Side-chain swaps in an antibody against a RelE/ParE family toxin

The target is a bacterial RelE/ParE family toxin from a type II toxin-antitoxin system.

Target sequence, whose residues carry no prefix: MKIMDGQTDVSSLADLGSVAVRLLCSGDFTALATQFGYALAYDRDPAVAIREELALSLSDLGASTLGPPPDQLPSVSYFEPNDTRLFALVEQYIPTDRTGHVLLELIVSSQGADKHVVLEQISAAA

Starting Fv, numbered sequentially along its heavy (H:) and light (L:) chains: VH: EVQLVESGGGLVQPGRSLRLSCTASGFGSFPRIVSWVRQAPGKGLEWVAEIDKRKSRTHTEYAESVKGRFTISRDDSKSIVYLQMNSLRTEDTALYYCTRLVKIPHDRPNSPAAFMDVWGKGTTVTVSS VL: DIQMTQSPSSVSASVGDRVTITCRASQSVDKFLNWYQQKPGKAPKLLIYAADNLESGVPSRFSGSGSGTDFTLTISSLQPEDFASYFCQQSYEYPRTFGGGTKVEME

Backbone model:
């Protein structure tokens, strides 16, 4: 997803994180993949890759389902100037039906004047 | 059934090199975050090195005592994490564990908050003249 | 680096005793403090993460408390399998650092 310079503040990036979290929680993997992509899809259909990684993460936790989207907004952090074109990280821990969480991460990268947001990773967390 | 198995330890002279391997099995997916932790004979635990795999950025961290001498890396196709140990010193003598880390929920930017839930049995490195 | 100071370094106790181990950080680590058990000749085993969260399969006689700089591991009624060494470890910042350990041994 390409974003405009007026969309790189904490509030704007947190809102994008909230959209991604809602789509993951509702199981709308096609919409999530269409809007954000998935960096770890490789040769797979991105929506299938997201679903499989969520299933693996839940299995690692002994969980079956995600809980509702948390009330707390996603956290946003900015990278120091660097050679990797990495601009910002958006993170949300999403509760499950067990004690564990699924971590959703978006990466914001720079390419010239443009900024791009991608679903970077889904993983198991405590 | 999940396992981490270390190998490659041995007796070496100071200044020489060894490469340790940590083989992961029984996991649904290859562990994202792996650390090496060492324990000198009769001593406590010392965190040594860590690798956190991401598509756009693989992150590594080192204890100051090994920085510049040790390199952590991974081969996802083989489910192996390596620790390349160069310029070994007698104080590197220890039992070396690999361990999987799981993130702890946090709201701090770039927080390393995690715990070590799976440990291997360790491989012994002895650095002696 | 954050230094972790554990006390006592050892304790002699009997089955059924209440055992308390403390861990002090040189600066605040928030709640990001873990506890591990290590038996002779074995790898460490996670007991508690983030100060007070009991790992799955760990007996309820183990509990943790604290935040900031001062943390406590408590064994409410010591069992024969609890004779071991115990380590705290902060995960607030790199480098990850462990306490020096507490050996719980039979009186």
């Amino acid at each position: 997803m390409k974003i405009m310079d007026g969309q790189t503040d904490v509030s704007s990036l947190a809102d994008l994180g909230s959209v991604a979290v809602r789509l993951l929680c509702s199981g709308d993997f096609t919409a999530l993949a269409t809007q954000f992509g998935y960096a770890l899809a490789y040769d797979r259909d991105p929506a299938v890759a997201i679903r499989e990684e969520l299933a693996l993460s839940l299995s690692d936790l002994g969980a079956s389902t995600l809980g509702p989207p948390p009330d707390q907004l996603p956290s946003v952090s900015y990278f120091e100037p660097n050679d990797t074109r990495l601009f910002a990280l958006v993170e949300q821990y999403i509760p499950t039906d067990r004690t564990g969480h699924v971590l959703l991460e978006l990466i914001v990268s720079s390419q010239g004047a443009d900024k791009h947001v991608v679903l970077e990773q889904i993983s198991a967390a405590a | 059934e999940v396992q981490l198995v270390e190998s490659g330890g041995g007796l070496v002279q100071p200044g020489r090199s060894l490469r340790l391997s940590c083989t992961a099995s029984g996991f649904g997916s290859f562990p994202r975050i792996v650390s090496w932790v060492r324990q000198a004979p009769g001593k406590g635990l010392e965190w040594v090195a860590e690798i956190d795999k991401r598509k756009s950025r693989t992150h590594t961290e080192y204890a100051e005592s090994v920085k510049g001498r040790f390199t952590i890396s991974r081969d996802d196709s083989k489910s192996i994490v390596y620790l390349q140990m160069n310029s070994l010193r007698t104080e590197d003598t220890a039992l070396y564990y690999c361990t999987r880390l799981v993130k702890i929920p946090h709201d701090r930017p770039n927080s390393p908050a995690a715990f070590m839930d799976v440990w291997g049995k360790g491989t012994t490195v002895t650095v002696s003249s | 680096d954050i230094q972790m100071t554990q006390s006592p370094s050892s304790v002699s106790a009997s089955v059924g005793d209440r055992v308390t181990i403390t861990c002090r950080a040189s600066q605040s680590v928030d709640k990001f403090l873990n506890w591990y058990q290590q038996k002779p000749g074995k790898a460490p085993k996670l007991l508690i993460y983030a100060a007070d969260n009991l790992e799955s399969g760990v007996p309820s006689r183990f509990s943790g408390s604290g935040s900031g700089t001062d943390f406590t591991l408590t064994i409410s009624s010591l069992q024969p399998e609890d004779f071991a060494s115990y380590f705290c470890q902060q995960s607030y910042e790199y480098p990850r650092t462990f306490g020096g350990g507490t050996k719980v041994e039979m009186e």

Every structure and effect on binding here is a prediction model's estimate, presumably sensible but never measured.

What does H:R54->K + H:S56->G + H:I104->P do to the starting design? H:S56 hydrogen-bonds to E120 through both backbone and side chain, while H:R54 only grazes L89, E105, E120 and Q121, and H:I104 brushes Y93 and A126. Computed binding goes down, so the starting design stays. The mutant has no reliable pose to inspect, but glycine removes a hydroxyl that bonded to E120, and proline may distort CDR-H3.

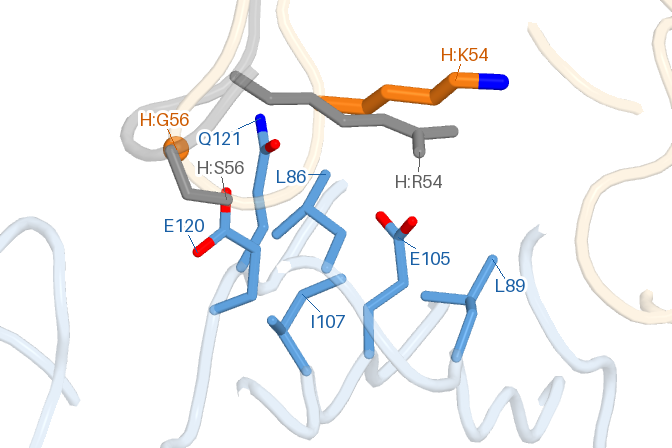
H:R54->K + H:S56->G laid onto the earlier pose near E105, E120 and Q121, with old side chains gray, new ones orange and target residues blue. Here and below, any dashes link polar atoms that lie close in one sampled model; a bond that most other predictions lack is treated as absent in the text.

How does H:G28->P + H:R57->Y + H:V102->L fare? H:G28 hardly reaches L56 and D60, H:R57 rests against L86, and H:V102 against A125. The mutant comes out far ahead in the prediction and becomes the best design so far. H:P28 sits on the helix at S59 and D60, H:Y57 covers F79 as well as L86, and H:L102 meets A124. Elsewhere, H:N110 gains a backbone hydrogen bond to E91. Better nonpolar packing is a plausible reason, though no single swap can take the credit.

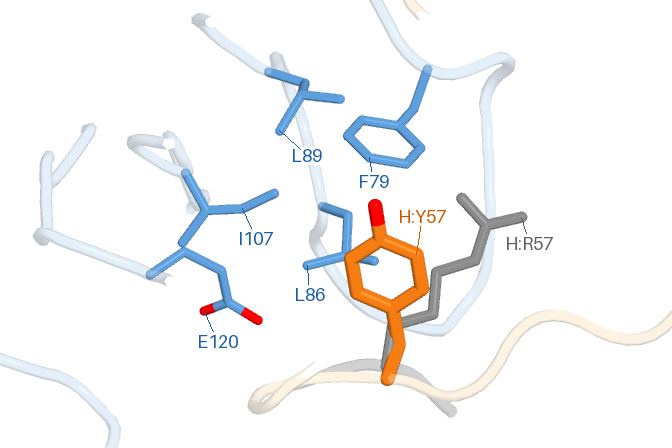
H:R57->Y among F79, L86, L89 and I107.

What follows from H:L101->G + H:H106->S in CDR-H3? H:L101 has no lasting contact with the target, and H:H106 by now only skims Y93. The pair is expected to help, and both swaps are carried forward. The new residues touch no more than the old ones, and H:K103 even loses a salt bridge to E91, so the contacts do not explain the gain.

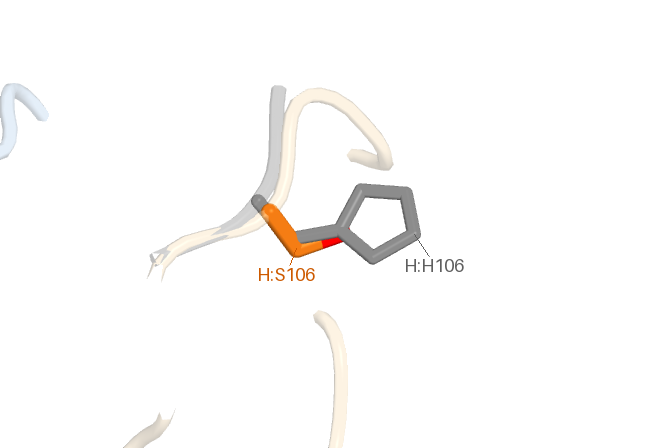
H:H106->S, with no target residue near enough to draw.

What about H:S56->Y + H:Y57->R, where the serine bonds to E120 and the tyrosine lies against F79, L86 and I107? Computed binding holds about level, and neither swap is kept. H:Y56 retains the backbone bond to E120 and spreads over A39, I107 and V118. H:R57 touches F79, L86 and L89 and forms salt bridges with E105 and E120. These gains may be offset by the lost serine hydroxyl and the cost of stripping water from charged groups.

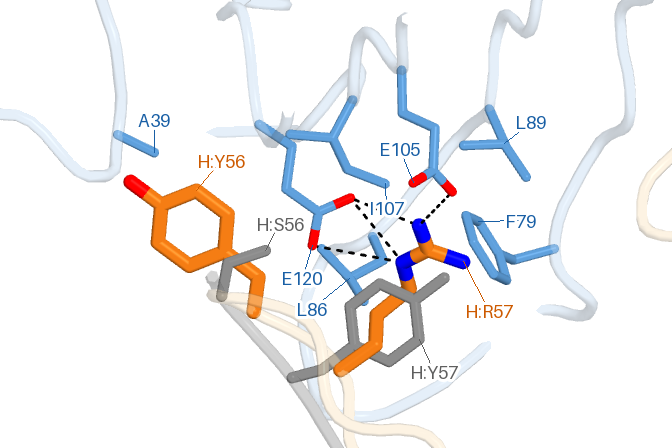
H:S56->Y + H:Y57->R with A39, F79, L86, E105 and E120.

Does H:F115->K matter, given that the phenylalanine leans on A126? Computed binding goes up, and the swap joins the best design so far. The lysine leans on the same residue, so contacts alone offer no explanation. A126 ends the target chain, and a positive charge may suit its terminal carboxylate, although no salt bridge is seen.

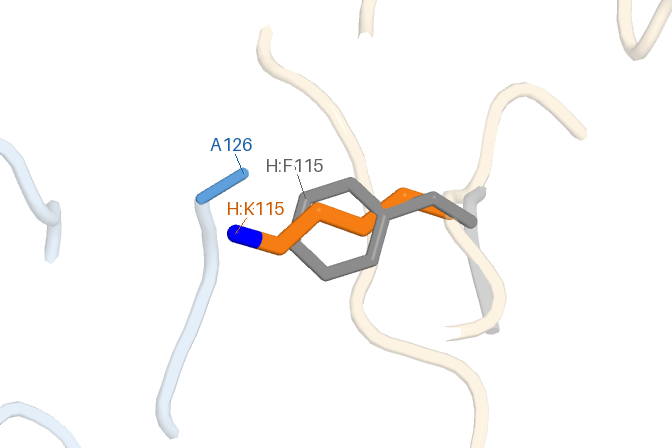
H:F115->K beside A126.

Where does H:P28->N + H:I104->W land? H:P28 fits against L56, S59 and D60, while H:I104 only brushes Y93 and A126. The mutant comes out behind in the prediction and is dropped. H:N28 hydrogen-bonds to S59 and D60, and H:W104 makes a backbone bond to Y93, but H:R100 loses its salt bridge to D60 and H:P105 leaves A126. The new bonds probably do not repay those losses, and either swap could be responsible.

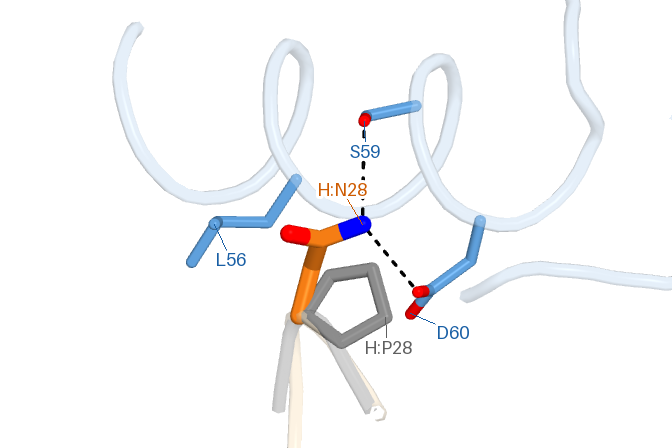
H:P28->N next to L56, S59 and D60.

What happens with H:S29->M, at a serine that scarcely meets L56? The prediction is essentially unchanged, and the serine stays. Methionine lies along E53 and L56, and H:K55 picks up a salt bridge to E53. These contacts may be too exposed to water to add much.

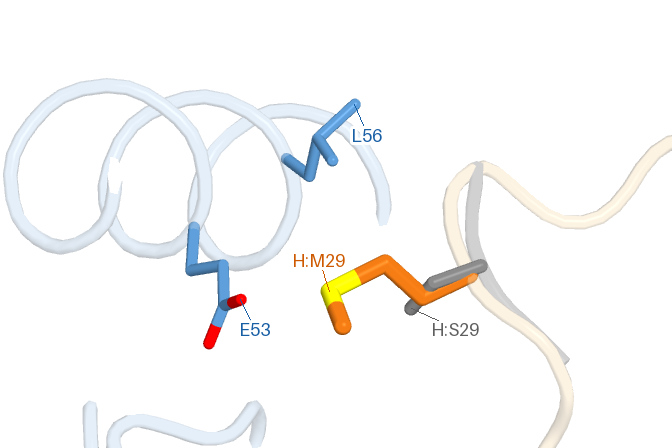
H:S29->M with E53 and L56.

How does H:K53->R compare, when the lysine makes only glancing contact with Q121? It draws about even in the prediction and is not adopted. Arginine hydrogen-bonds to Q121 through backbone and side chain, but such bonds may simply replace ones that Q121 would make with water.

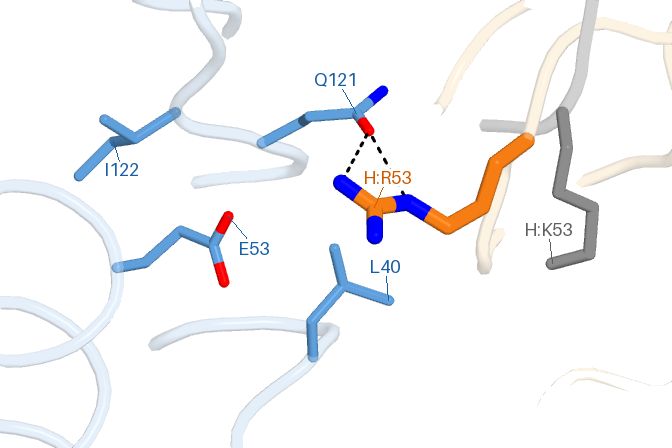
H:K53->R near target residues L40, E53, Q121 and I122.

What is the effect of H:R32->W + H:K115->G? H:R32 forms a salt bridge with E105 and a hydrogen bond to S123, and H:K115 touches A126. Computed binding goes down sharply, and the mutant is set aside. It cannot be placed on the target with confidence. Tryptophan has no charge to offer E105 and glycine has no side chain to offer A126, so both may contribute.

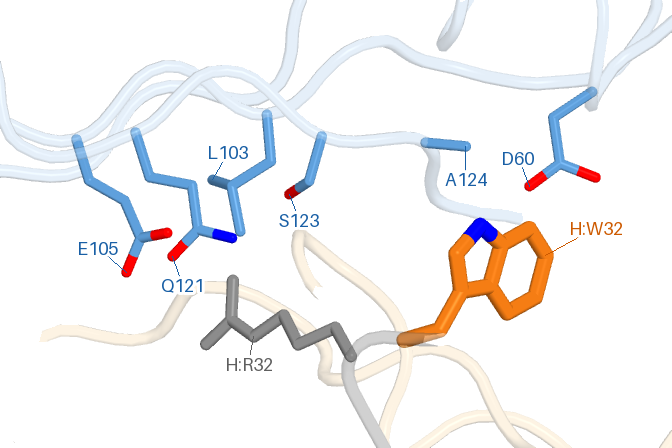
H:R32->W laid onto the earlier pose near L103, E105, Q121 and S123.

And what of H:R32->Y + H:P105->I + H:S106->W? H:R32 holds E105 and S123, H:P105 nestles among Y93, H101 and A126, and H:S106 skims Y93. This combination is expected to hurt badly and is not kept. The antibody takes a different pose, with H:Y32 just reaching T84, H:I105 on Q111, and H:W106 on L86 and I107. The move suggests that the original site no longer fits, without showing which swap is to blame.

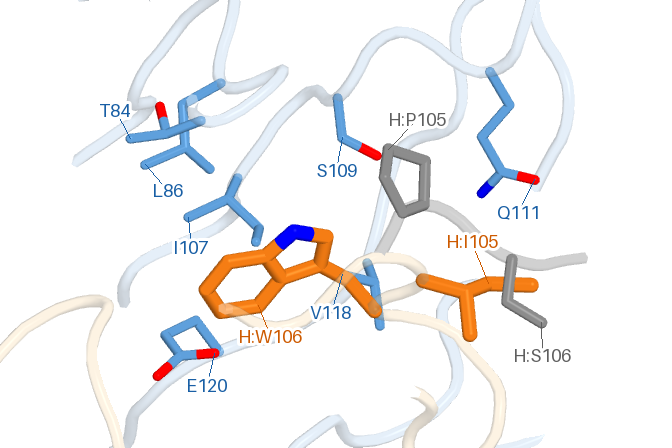
H:P105->I + H:S106->W near L86, I107 and Q111, with the old binder laid onto the new pose.

What does H:R32->Y do alone, replacing the partner of E105 and S123? It comes out far behind in the prediction, so the arginine remains. Tyrosine finds no stable contact, the pose shifts, and H:P28 comes away from L56, S59 and D60. Here the loss belongs to one position. The arginine's long, charged side chain probably anchors CDR-H1 to the target's strands, which also keeps that loop against the helix.

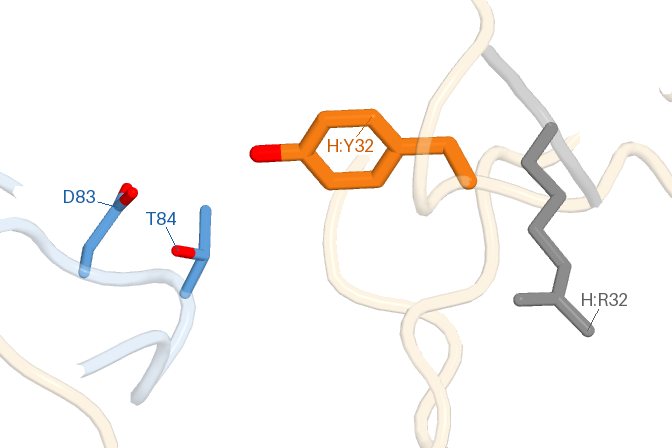
H:R32->Y near D83 and T84, with the old binder laid onto the new pose.

How does the design respond to H:R100->N + H:P109->I + H:N110->Y? H:R100 pairs with the charge of D60, H:P109 lies across S75, V76 and S77, and H:N110 touches L89 and makes a backbone bond to E91. Computed binding goes down steeply, and all three swaps are discarded. H:N100 has no lasting contact, H:I109 keeps only S77, and H:Y110 moves to S77 and bonds to the backbone of Y78 and F79. The lost salt bridge and the poorer fit along the strand are both likely costs.

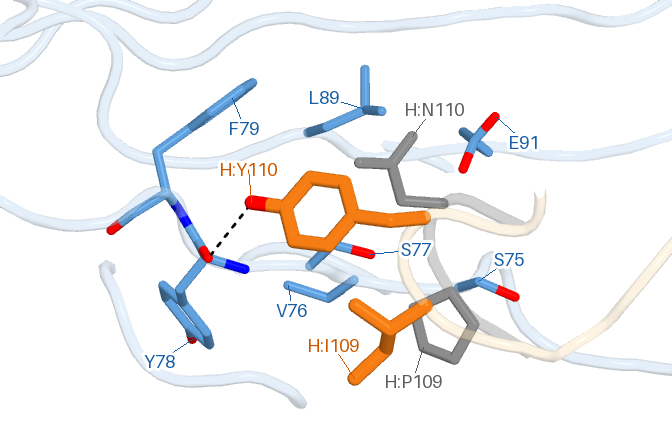
H:P109->I + H:N110->Y with S75 through F79, L89 and E91.

Does H:K55->R make a difference? The lysine contacts A39, L40 and E120 and has a backbone hydrogen bond to E120. Predicted binding stays about where it is, and the lysine is retained. Arginine keeps that bond, gives up A39 and adds a salt bridge to E53. This looks like an even trade, with the backbone bond available to either residue.

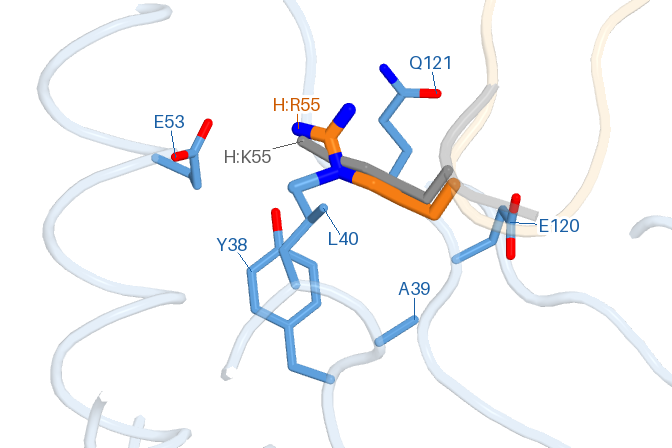
H:K55->R among A39, L40, E53 and E120.

What comes of H:R32->W + H:P105->T, with the arginine bonded to E105 and S123 and the proline set against Y93, H101 and A126? The prediction puts this mutant far behind, and it goes no further. H:T105 stays on Y93 and H101 and hydrogen-bonds to H101 and the backbone of A126, while H:W32 merely rests on Q121. Given the other mutants at H:R32, losing the arginine is the likelier cause, though threonine is never tested alone.

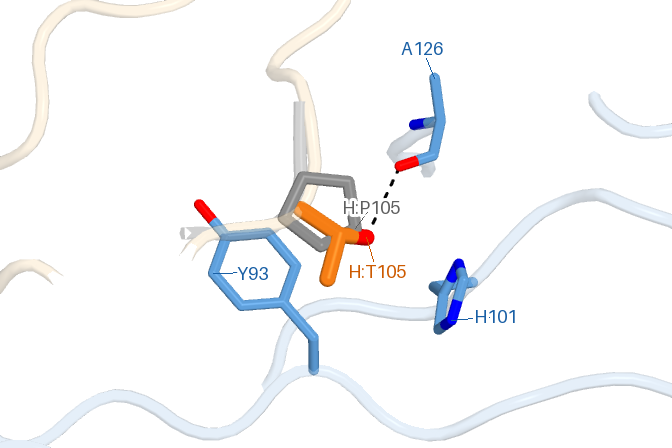
H:P105->T with Y93, H101 and A126.

What if H:S56->L replaces the serine that hydrogen-bonds to E120? The swap is expected to be roughly neutral and is left out. Leucine preserves the backbone bond and presses against I107 and E120. That packing may make up for the missing hydroxyl, as tyrosine's could and glycine could not.

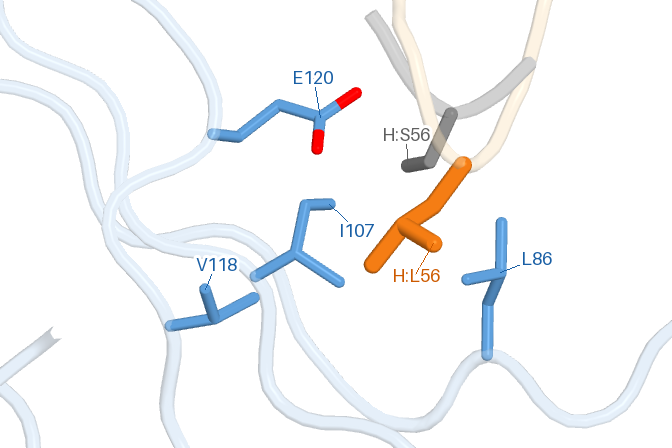
H:S56->L near L86, I107, V118 and E120.

How does H:S29->Y + H:R32->S turn out? H:S29 grazes L56, and H:R32 engages E105 and S123. Computed binding goes down, leaving the best design so far in place. H:Y29 lies on L56 and hydrogen-bonds to D60, and H:S32 bonds to Q121, but the arginine's contacts are gone. The drop is milder than in mutants with an aromatic ring in place of H:R32, perhaps because serine fits more easily or because H:Y29 partly compensates.

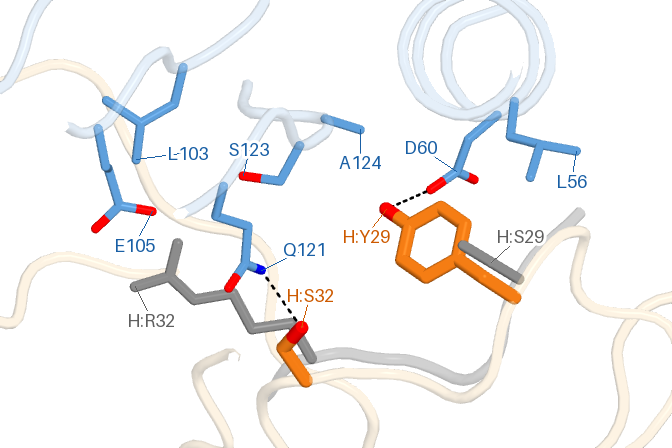
H:S29->Y + H:R32->S with L56, D60, E105, Q121 and S123.

The best design overall carries H:G28->P + H:R57->Y + H:L101->G + H:V102->L + H:H106->S + H:F115->K. It comes out far ahead of the start in the prediction, with a confidently modelled interface.

Its sequence is: VH: EVQLVESGGGLVQPGRSLRLSCTASGFPSFPRIVSWVRQAPGKGLEWVAEIDKRKSYTHTEYAESVKGRFTISRDDSKSIVYLQMNSLRTEDTALYYCTRGLKIPSDRPNSPAAKMDVWGKGTTVTVSS VL: DIQMTQSPSSVSASVGDRVTITCRASQSVDKFLNWYQQKPGKAPKLLIYAADNLESGVPSRFSGSGSGTDFTLTISSLQPEDFASYFCQQSYEYPRTFGGGTKVEME

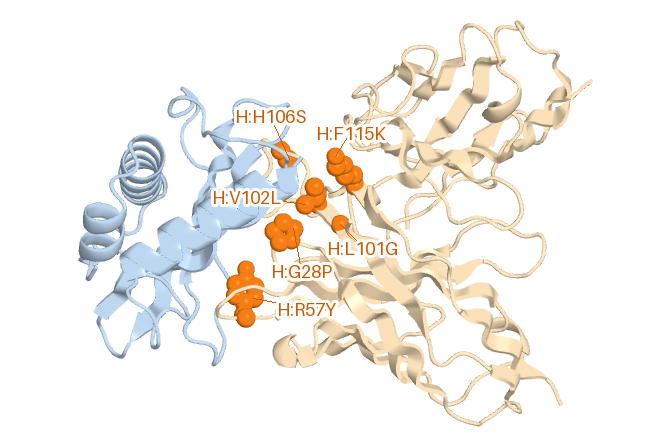
The whole final complex, with the target pale blue, the binder pale orange and side chains that differ from the start as orange spheres.

Against this target, the predictions favor positive side chains facing the acidic residues. The clearest case is H:R32, which reaches E105 and S123; every mutant lacking it falls behind. H:R54 also pairs with E105 and H:R100 with D60, though these are only changed alongside other swaps. At the chain end, where L:Y49 and the backbone of H:K103 meet A126, H:K115 is preferred to phenylalanine.

Around these charges, the predictions favor close-fitting rings and nonpolar groups: H:P28 on the helix, H:Y57 on F79 and L86, H:L102 on A124, H:P105 against Y93 and H101, and H:P109 along S75 to S77, with H:N110 nearby bonding to E91. The evidence for each comes from combined swaps. H:K55 and H:S56 make backbone bonds to E120 and tolerate arginine and leucine respectively.

The changes to avoid are an aromatic ring in place of H:R32 above all, then combinations that break the H:R100 salt bridge or replace the interface prolines. Extra hydrogen bonds or salt bridges at Q121 and E53 do not by themselves raise computed binding.